# Designing an antibody Fv against a Sphingomonas DUF5110 domain-containing protein

This site on the DUF5110 domain-containing protein from Sphingomonas posed a problem of mixed chemistry. Its strands and loops set charged side chains of both signs beside hydrophobic ones, so a binder had to cover nonpolar surface without stranding a charge. All structures and binding changes here were computed from predicted interfaces, not measured.

Target: MPNGPLELHVYPGQDCSGQLYWDDGVSIRGDSLRQTVRCTLGKDGIMLHFDKREGSFRPWWKQIAVTVHGWTGPAKVRGVAGVETDAERRTVRFVIPDQKRASDFVLSRF

Starting Fv: VH: EVQLVESGGGLVKPGGSLRLSCAASGYTDDEYEIHWVRQAPGKGLEWIGYINLIYLSTHYNEKFKTRFTISVDKAKNSAYLQMNSLRAEDTAVYYCTRAPLSYSGLDYWGQGTLVTVSS VL: DIQMTQSPSSLSASVGDRVTITCRASEDNLDNLAWYQQKPGKVPKLLIYDASKLQTGVPSRFSGTGSGTDYTLTISSLQPEDVATYFCQQLRYYLYTFGQGTKLEIK

This is the structural model for those sequences.
Amino acid sequence: MPNGPLELHVYPGQDCSGQLYWDDGVSIRGDSLRQTVRCTLGKDGIMLHFDKREGSFRPWWKQIAVTVHGWTGPAKVRGVAGVETDAERRTVRFVIPDQKRASDFVLSRF
Amino acid sequence: EVQLVESGGGLVKPGGSLRLSCAASGYTDDEYEIHWVRQAPGKGLEWIGYINLIYLSTHYNEKFKTRFTISVDKAKNSAYLQMNSLRAEDTAVYYCTRAPLSYSGLDYWGQGTLVTVSS
Amino acid sequence: DIQMTQSPSSLSASVGDRVTITCRASEDNLDNLAWYQQKPGKVPKLLIYDASKLQTGVPSRFSGTGSGTDYTLTISSLQPEDVATYFCQQLRYYLYTFGQGTKLEIK
Repeated sequence: MPNGPLELHVYPGQDCSGQLYWDDGVSIRGDSLRQTVRCTLGKDGIMLHFDKREGSFRPWWKQIAVTVHGWTGPAKVRGVAGVETDAERRTVRFVIPDQKRASDFVLSRF
Repeated sequence: EVQLVESGGGLVKPGGSLRLSCAASGYTDDEYEIHWVRQAPGKGLEWIGYINLIYLSTHYNEKFKTRFTISVDKAKNSAYLQMNSLRAEDTAVYYCTRAPLSYSGLDYWGQGTLVTVSS
Repeated sequence: DIQMTQSPSSLSASVGDRVTITCRASEDNLDNLAWYQQKPGKVPKLLIYDASKLQTGVPSRFSGTGSGTDYTLTISSLQPEDVATYFCQQLRYYLYTFGQGTKLEIK
């Protein structure tokens, strides 16, 4: 099993979305996981929204490492510590807990 | 100027239900959260939960998530707190307040509405 | 749950004194902390957001410092109108948690 956070890469636009999908890989009716992730440009930054998760598959990851591409300058994520920027790669990276419920994270300049 | 006004408080018997309203005015953008916070007489502040106005997602203090529901009617610029299975310990002043998405803080507070749960 | 511990629970000081109130979080959430003032019979009012930033209209005698798990609200020269209960509040992810409050009185 992988032993690190799930890596999520976000390439912002007016409307961006993707889906996390995972299954056990062993049965036709085995457990699966689906979760839509969306991003929206706001006036002060980017909102990242995780829909409520569907399915019963128990993920091997406990955290999600989020990398947002195309970002320059200072960055904060409300309610999250340890936000790191990389000016050369034009990225922002932060780590959030994995959760089944819907959740929202706001990346902004300060 | 931003204003938040709560209403719907009153006397209710244990086991009963009550719906509180929070009317918002003085702004039009949706880049904030509406929070509910309560204060029992002579006690401190207790966070109940919030609703995000862009995605309508809700988050609750685990203590309340089975009995309380937060919703919003954006056409009326109003948020609601539905409280079910009320107990005497739910007696408190209930505030609505808001948090801008850009920082950590509850910047505008309503005047509160009193809920009394008594037989 | 994240717990916030304020100290002291009550405090008495003279006009002109420097007053400090501390708040300790059970987990690190740097800069995601706010301070509120609640005067007797009034609603809470935001003083400090993002640990150290002064809300508009709040007198400059109020300041916030700290990082990690330990945060301090300072009133540099206590005024009579500062009689209130003061609360800290931490945001970690989507979870908001208030401290139990500190009641400030003038002796």

Numbering runs sequentially along each chain, without an antibody numbering scheme. Binder residues are marked heavy or light, and the rest belong to the target.

Step 1. Light Leu91, which lay against Arg78 and Gly79, was changed to Thr. The prediction was a large loss for binding, and the starting design remained the running best. The variant could not be placed reliably on the target. Thr, being shorter and more polar, probably covered this loop poorly.

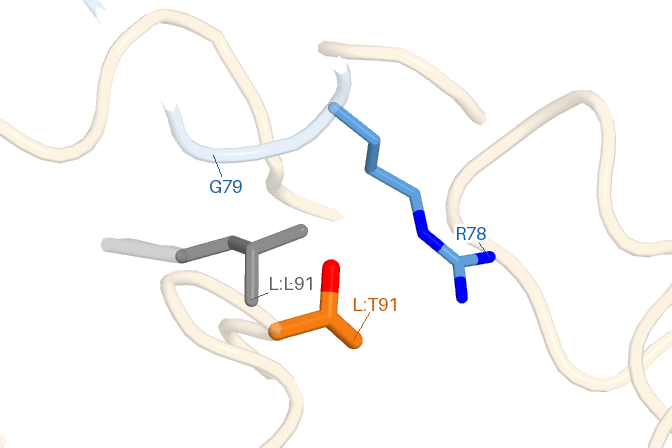
Light Leu91 to Thr beside Arg78 and Gly79, with the old side chain gray, the new one orange and target residues blue. Throughout, dashed lines are the polar contacts of just the one model drawn; only those that persist from model to model count as bonds in the text.

Step 2. Heavy Ser57, hydrogen-bonded to Asp104, became Thr. Our model estimated that this boosted binding, and it was carried forward. Thr kept the bond and also touched Ala102, suggesting that its extra methyl added packing while the hydroxyl went on serving the acid.

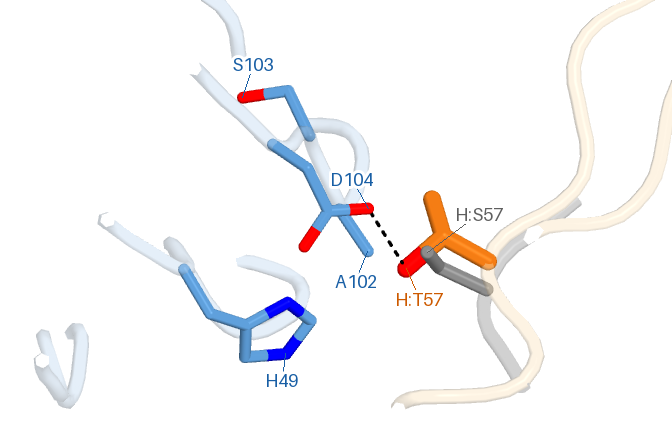
Heavy Ser57 to Thr, with target His49, Ala102, Ser103 and Asp104.

Step 3. Heavy Ser102 to Val was paired with light Leu30 to Asp. The Ser had touched Asp44 and made a backbone hydrogen bond to Lys76, and the Leu had rested on Ala81. The variant looked like a better binder in the model and became the running best. Val stayed against Asp44 but lost the Lys76 bond. Light Asp30 kept Ala81 and added a hydrogen bond to the Gly82 backbone, while heavy Glu31 gained a salt bridge with Lys43. Either mutation could have supplied the gain.

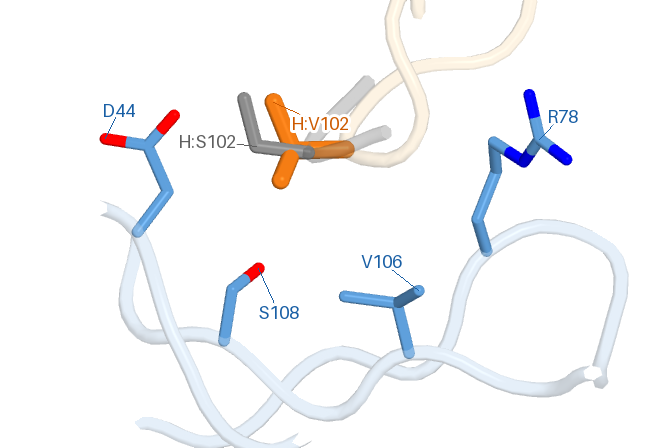
Heavy Ser102 to Val, with target Asp44, Arg78, Val106 and Ser108.

Step 4. Light Tyr94, which lay against Gln99 and hydrogen-bonded to it, became His. Binding was predicted to be far looser than for the running best, so the mutation was dropped. No dependable pose emerged. In these surroundings, the smaller ring may have lost its reach to Gln99 without finding a substitute.

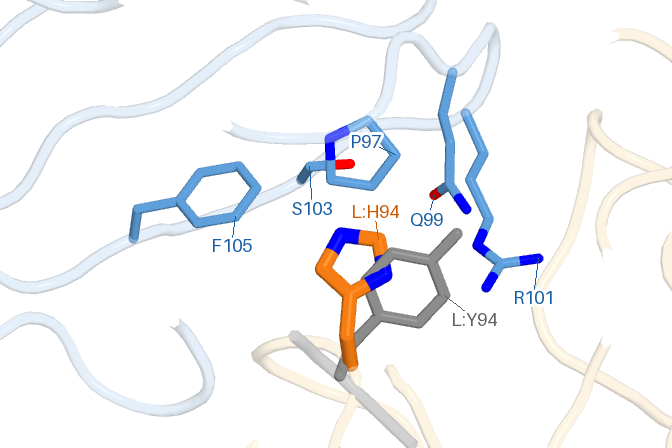
Light Tyr94 to His, with target Pro97, Gln99, Arg101, Ser103 and Phe105.

Step 5. Heavy Val102, against Asp44, went back to Ser, and light Asp30, against Ala81 and bonded to Gly82, became Ile. This was a large loss for predicted binding, and neither was kept. Ser regained its Lys76 bond, but Ile only grazed Ala81 and had no side-chain group to bond with Gly82. The bridge from heavy Glu31 to Lys43 and a backbone bond from heavy Leu101 to Arg78 also disappeared. The cost may have been spread over several contacts.

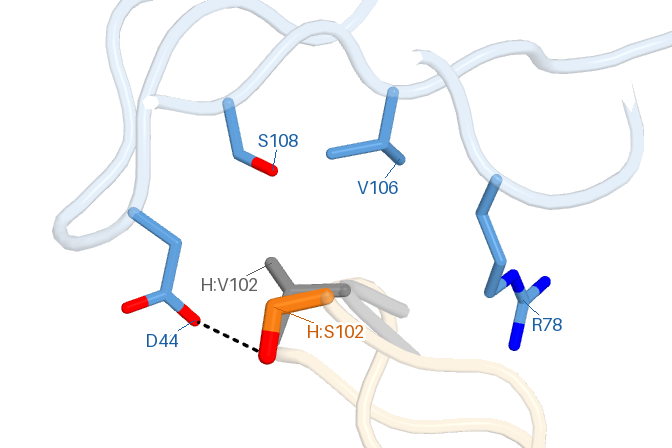
Heavy Val102 to Ser, with target Asp44, Arg78, Val106 and Ser108.

Step 6. Heavy Tyr55 to Phe came with heavy His59 to Val. The Tyr had bonded to Thr40 and touched His49, and the His had bonded to the Ala102 backbone and touched Ser103. Our model estimated little change in binding, and the running best stood. Phe lay against Met47, His49 and Asp104, while Val only brushed Arg101 and Ala102. Heavy Thr57 gained a bond to His49, and light Asp30 lost its bond to Gly82. The two original hydrogen bonds seemed replaceable, perhaps because new contacts offset them.

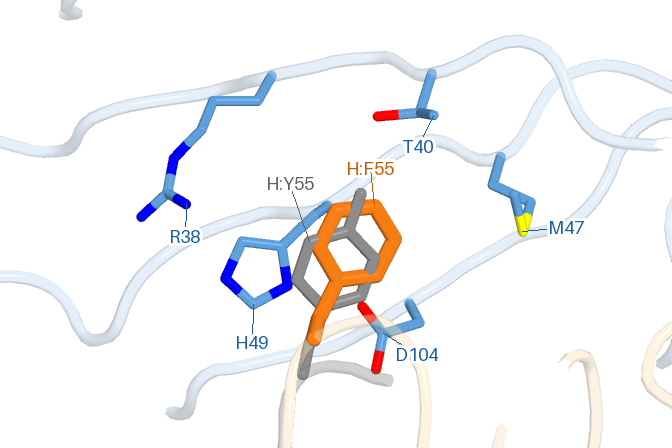
Heavy Tyr55 to Phe, with target Arg38, Thr40, Met47, His49 and Asp104.

Step 7. Three mutations were made in CDR-L3: light Leu91 to Ile, light Tyr94 to His and light Tyr96 to Trp. The old residues had, respectively, covered Arg78 and Gly79, bonded to Gln99 and bonded to Arg78. The variant looked like a better binder in the prediction, and all three were carried forward. Ile kept the Leu contacts, His settled against Ser103 and Phe105, and Trp packed against Arg78. Heavy Val102 also reached Ser108, although heavy His59 and heavy Leu101 each lost a hydrogen bond. Since His alone had fared badly in step 4, one or both of its new neighbours probably reshaped the loop to suit it.

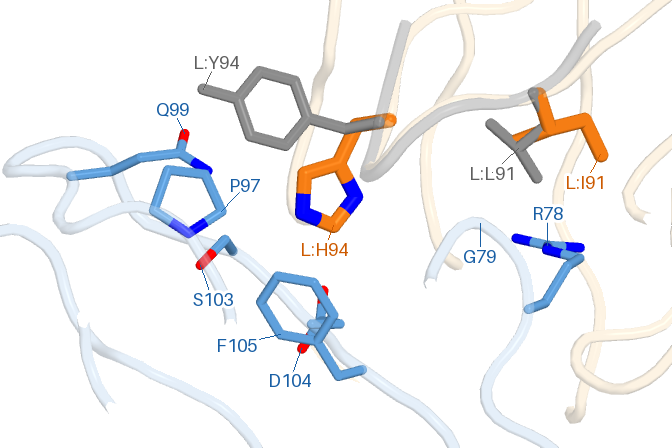
Light Tyr94 to His and light Leu91 to Ile, with target Arg78, Gly79, Pro97, Gln99, Ser103, Asp104 and Phe105.

Step 8. Heavy Thr57 to Gly, heavy Tyr103 to Val and light Asn32 to Glu were combined. The Thr had engaged Ala102 and Asp104, the Tyr had grazed Arg78, and the Asn had touched Gly79 and bonded to its backbone. Predicted binding was far looser, and the set was discarded. Gly scarcely reached Asp104. Glu kept the Gly79 bond and lay against Lys76 and Arg78. New hydrogen bonds ran from the heavy Val103 and heavy Leu101 backbones to Arg78, and from heavy Ser104 to Lys76. Losing the Thr side chain plausibly outweighed these, though that was not isolated.

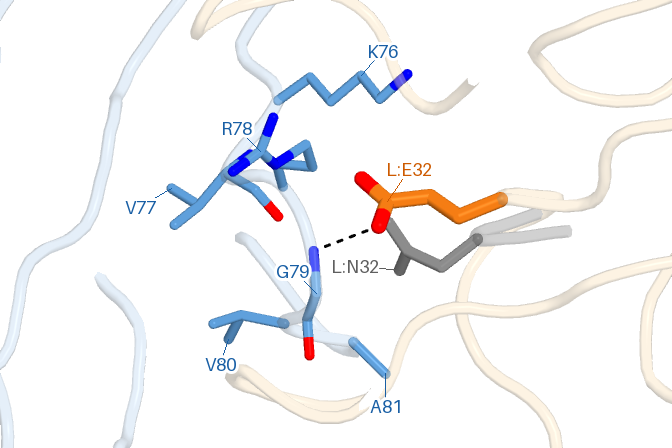
Light Asn32 to Glu, with the target stretch from Lys76 to Ala81.

Step 9. Heavy Glu33, salt-bridged to Arg78, became Thr. The model scored this as a large loss for binding, and Glu stayed. The complex had no trustworthy pose. A short, neutral side chain presumably left the arginine without the countercharge it needed.

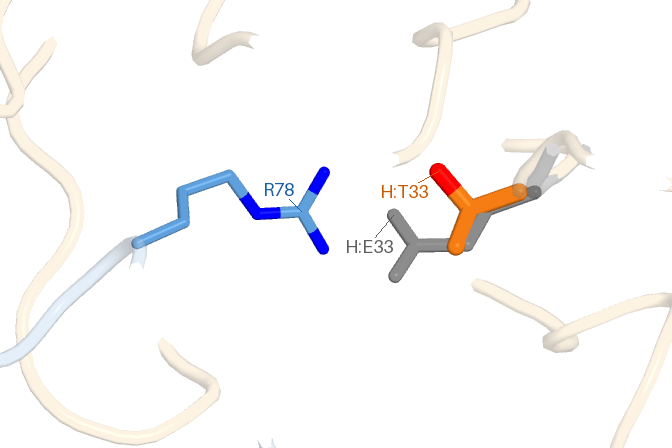
Heavy Glu33 to Thr beside Arg78, with the variant laid onto the earlier design's pose.

Step 10. Heavy Tyr103, in slight contact with Arg78, became Leu. Our model estimated that binding hardly changed, so Tyr was retained. The Leu backbone bonded to Arg78, and heavy Ser104 bonded to Lys76. The ring seemed to contribute little. The same bonds had formed with Val in step 8, hinting that the trouble there lay with the other mutations.

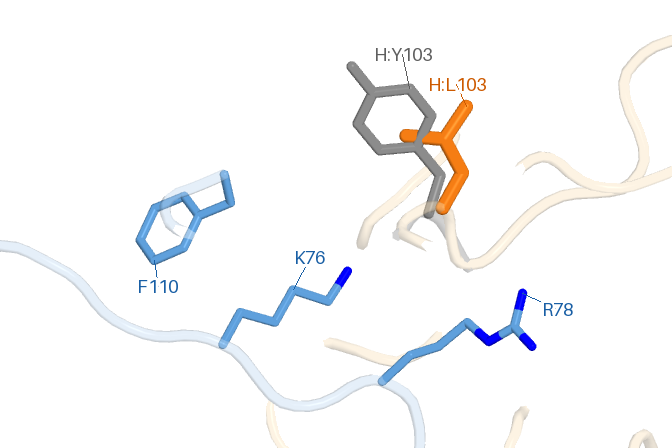
Heavy Tyr103 to Leu, with target Lys76, Arg78 and Phe110.

Step 11. Heavy Tyr55 to Gln, heavy Val102 to Ser and light His94 to Gln were made together. The Tyr had covered Arg38, Met47 and His49 and bonded to Thr40. The Val had touched Asp44 and Ser108, and the His had touched Ser103 and Phe105. The variant looked like a much worse binder in the model and was set aside. The Fv adopted a different pose, with heavy Gln55 bonding to the Lys62 and Asp98 backbones, though light Gln94 still met Phe105. Replacing three packing residues with polar ones probably removed too much of what held the original orientation.

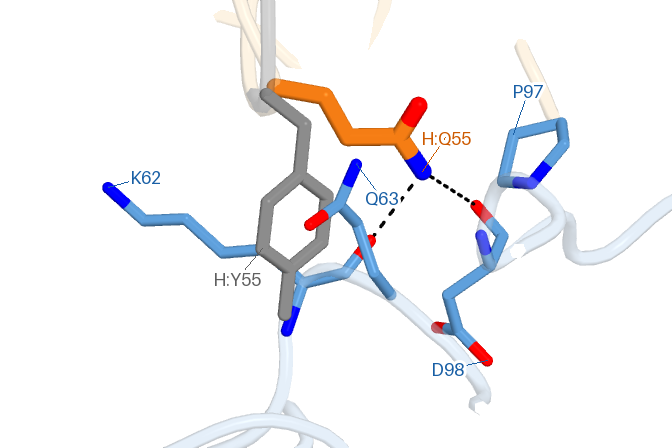
Heavy Tyr55 to Gln, with the old binder laid onto the new pose beside target Lys62, Gln63, Pro97 and Asp98.

Step 12. Heavy Leu101, against Met47 and Val106, became Ile, and heavy Val102, against Asp44 and Ser108, became Ser. Binding was expected to be far looser, and the running best was unchanged. The model found no convincing placement, so no contacts explained the result. Branching nearer the backbone at heavy 101, or losing nonpolar bulk at heavy 102, could have spoiled the fit.

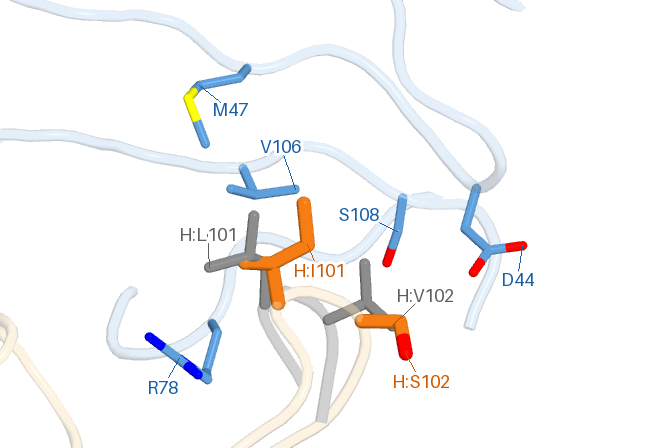
Heavy Leu101 to Ile and heavy Val102 to Ser, laid onto the earlier design's pose with target Asp44, Met47, Arg78, Val106 and Ser108.

Step 13. Heavy Asn52, which brushed Met47 and Asp104, became Pro, and heavy Val102, against Asp44 and Ser108, became Thr. The pair was a large predicted loss for binding and was not kept. Again the pose was uncertain. Pro may have distorted CDR-H2, or the Thr hydroxyl may have been a poor substitute for a methyl.

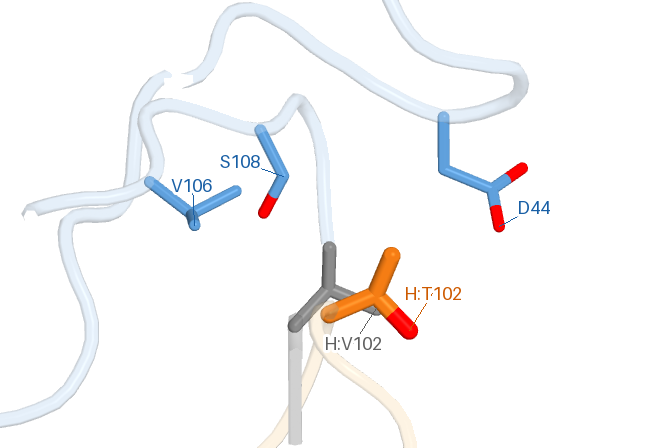
Heavy Val102 to Thr, laid onto the earlier design's pose with target Asp44, Val106 and Ser108.

Step 14. Heavy Thr57 to Trp came with heavy Ser104 to Asp and light Arg92 to Lys. The Thr had engaged Ala102 and Asp104, the Ser had grazed Lys76 and Arg78, and the Arg had grazed Gly79. Our model estimated that binding was greatly diminished, and none was adopted. Trp lay against Met47, His49 and target Asp104 without the Thr hydrogen bond, though heavy His59 formed one instead. Heavy Asp104 bridged to Lys76, and light Lys92 stayed peripheral. Heavy Tyr55 lost His49 and light His94 lost Phe105, so the bulky Trp may have displaced established contacts.

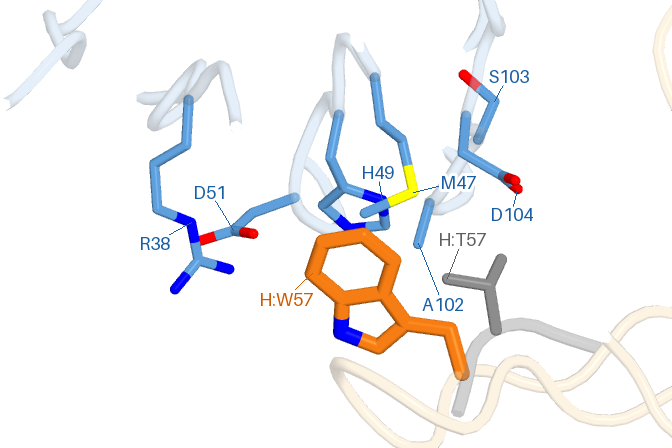
Heavy Thr57 to Trp, with target Arg38, Met47, His49, Asp51, Ala102, Ser103 and Asp104.

Step 15. Heavy Tyr55 to Gln, heavy Val102 to Ile and heavy Ser104 to Trp were combined. The Tyr had engaged Arg38, Thr40, Met47 and His49, the Val had touched Asp44 and Ser108, and the Ser had brushed Lys76 and Arg78. The variant looked far weaker in predicted binding and was discarded. Gln touched only His49 and target Asp104, and Ile only Asp44. Trp covered Lys76, Val77 and Arg78, but the heavy Pro100 backbone lost its bond to Arg78. Loss of the ring at heavy 55 or crowding by Trp may have been responsible.

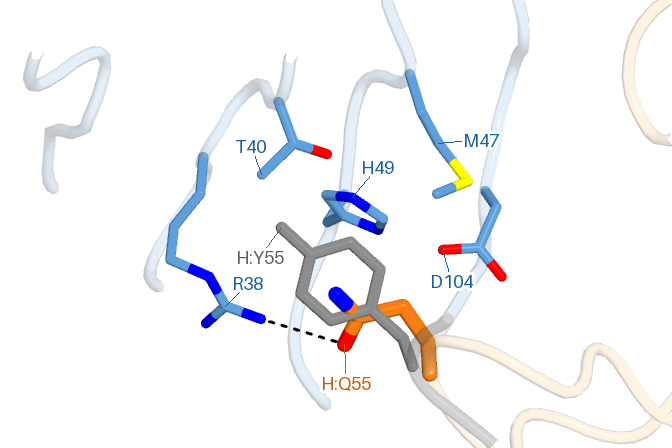
Heavy Tyr55 to Gln, with target Arg38, Thr40, Met47, His49 and Asp104.

The best design overall came from step 7. It carried heavy Thr57 and Val102 with light Asp30, Ile91, His94 and Trp96. It was predicted to bind far better than the start, with a confidently modelled interface.

Final Fv: VH: EVQLVESGGGLVKPGGSLRLSCAASGYTDDEYEIHWVRQAPGKGLEWIGYINLIYLTTHYNEKFKTRFTISVDKAKNSAYLQMNSLRAEDTAVYYCTRAPLVYSGLDYWGQGTLVTVSS VL: DIQMTQSPSSLSASVGDRVTITCRASEDNDDNLAWYQQKPGKVPKLLIYDASKLQTGVPSRFSGTGSGTDYTLTISSLQPEDVATYFCQQIRYHLWTFGQGTKLEIK

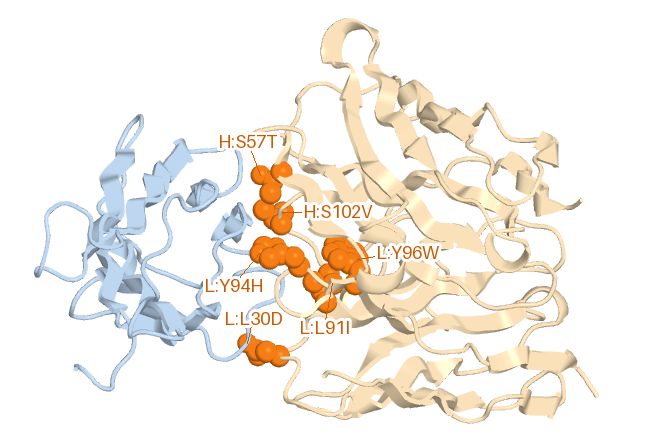
The final complex, with the target pale blue, the binder pale orange and side chains that differ from the start as orange spheres.

The predictions favored a binder built around Arg78 and Gly79, with an acid at heavy 33 and a hydrophobic Leu or Ile at light 91. Thr at either position alone was very costly. At heavy 57 they favored Thr, small enough to fit and able to bond with Asp104, while variants containing Gly or Trp there did badly.

The preferred design also had an aromatic ring at heavy 55 over Met47 and His49, Leu at heavy 101 against Met47 and Val106, Val at heavy 102, and Asp at light 30 reaching the Gly82 backbone. The evidence for these came from combined mutations and was less certain. Light His94 was favored only in company with light Ile91 and Trp96, while heavy 103 tolerated Tyr or Leu. Overall, the predictions argued against trading snug packing residues for polar ones, and against accepting a new salt bridge or bulky contact at the expense of existing ones.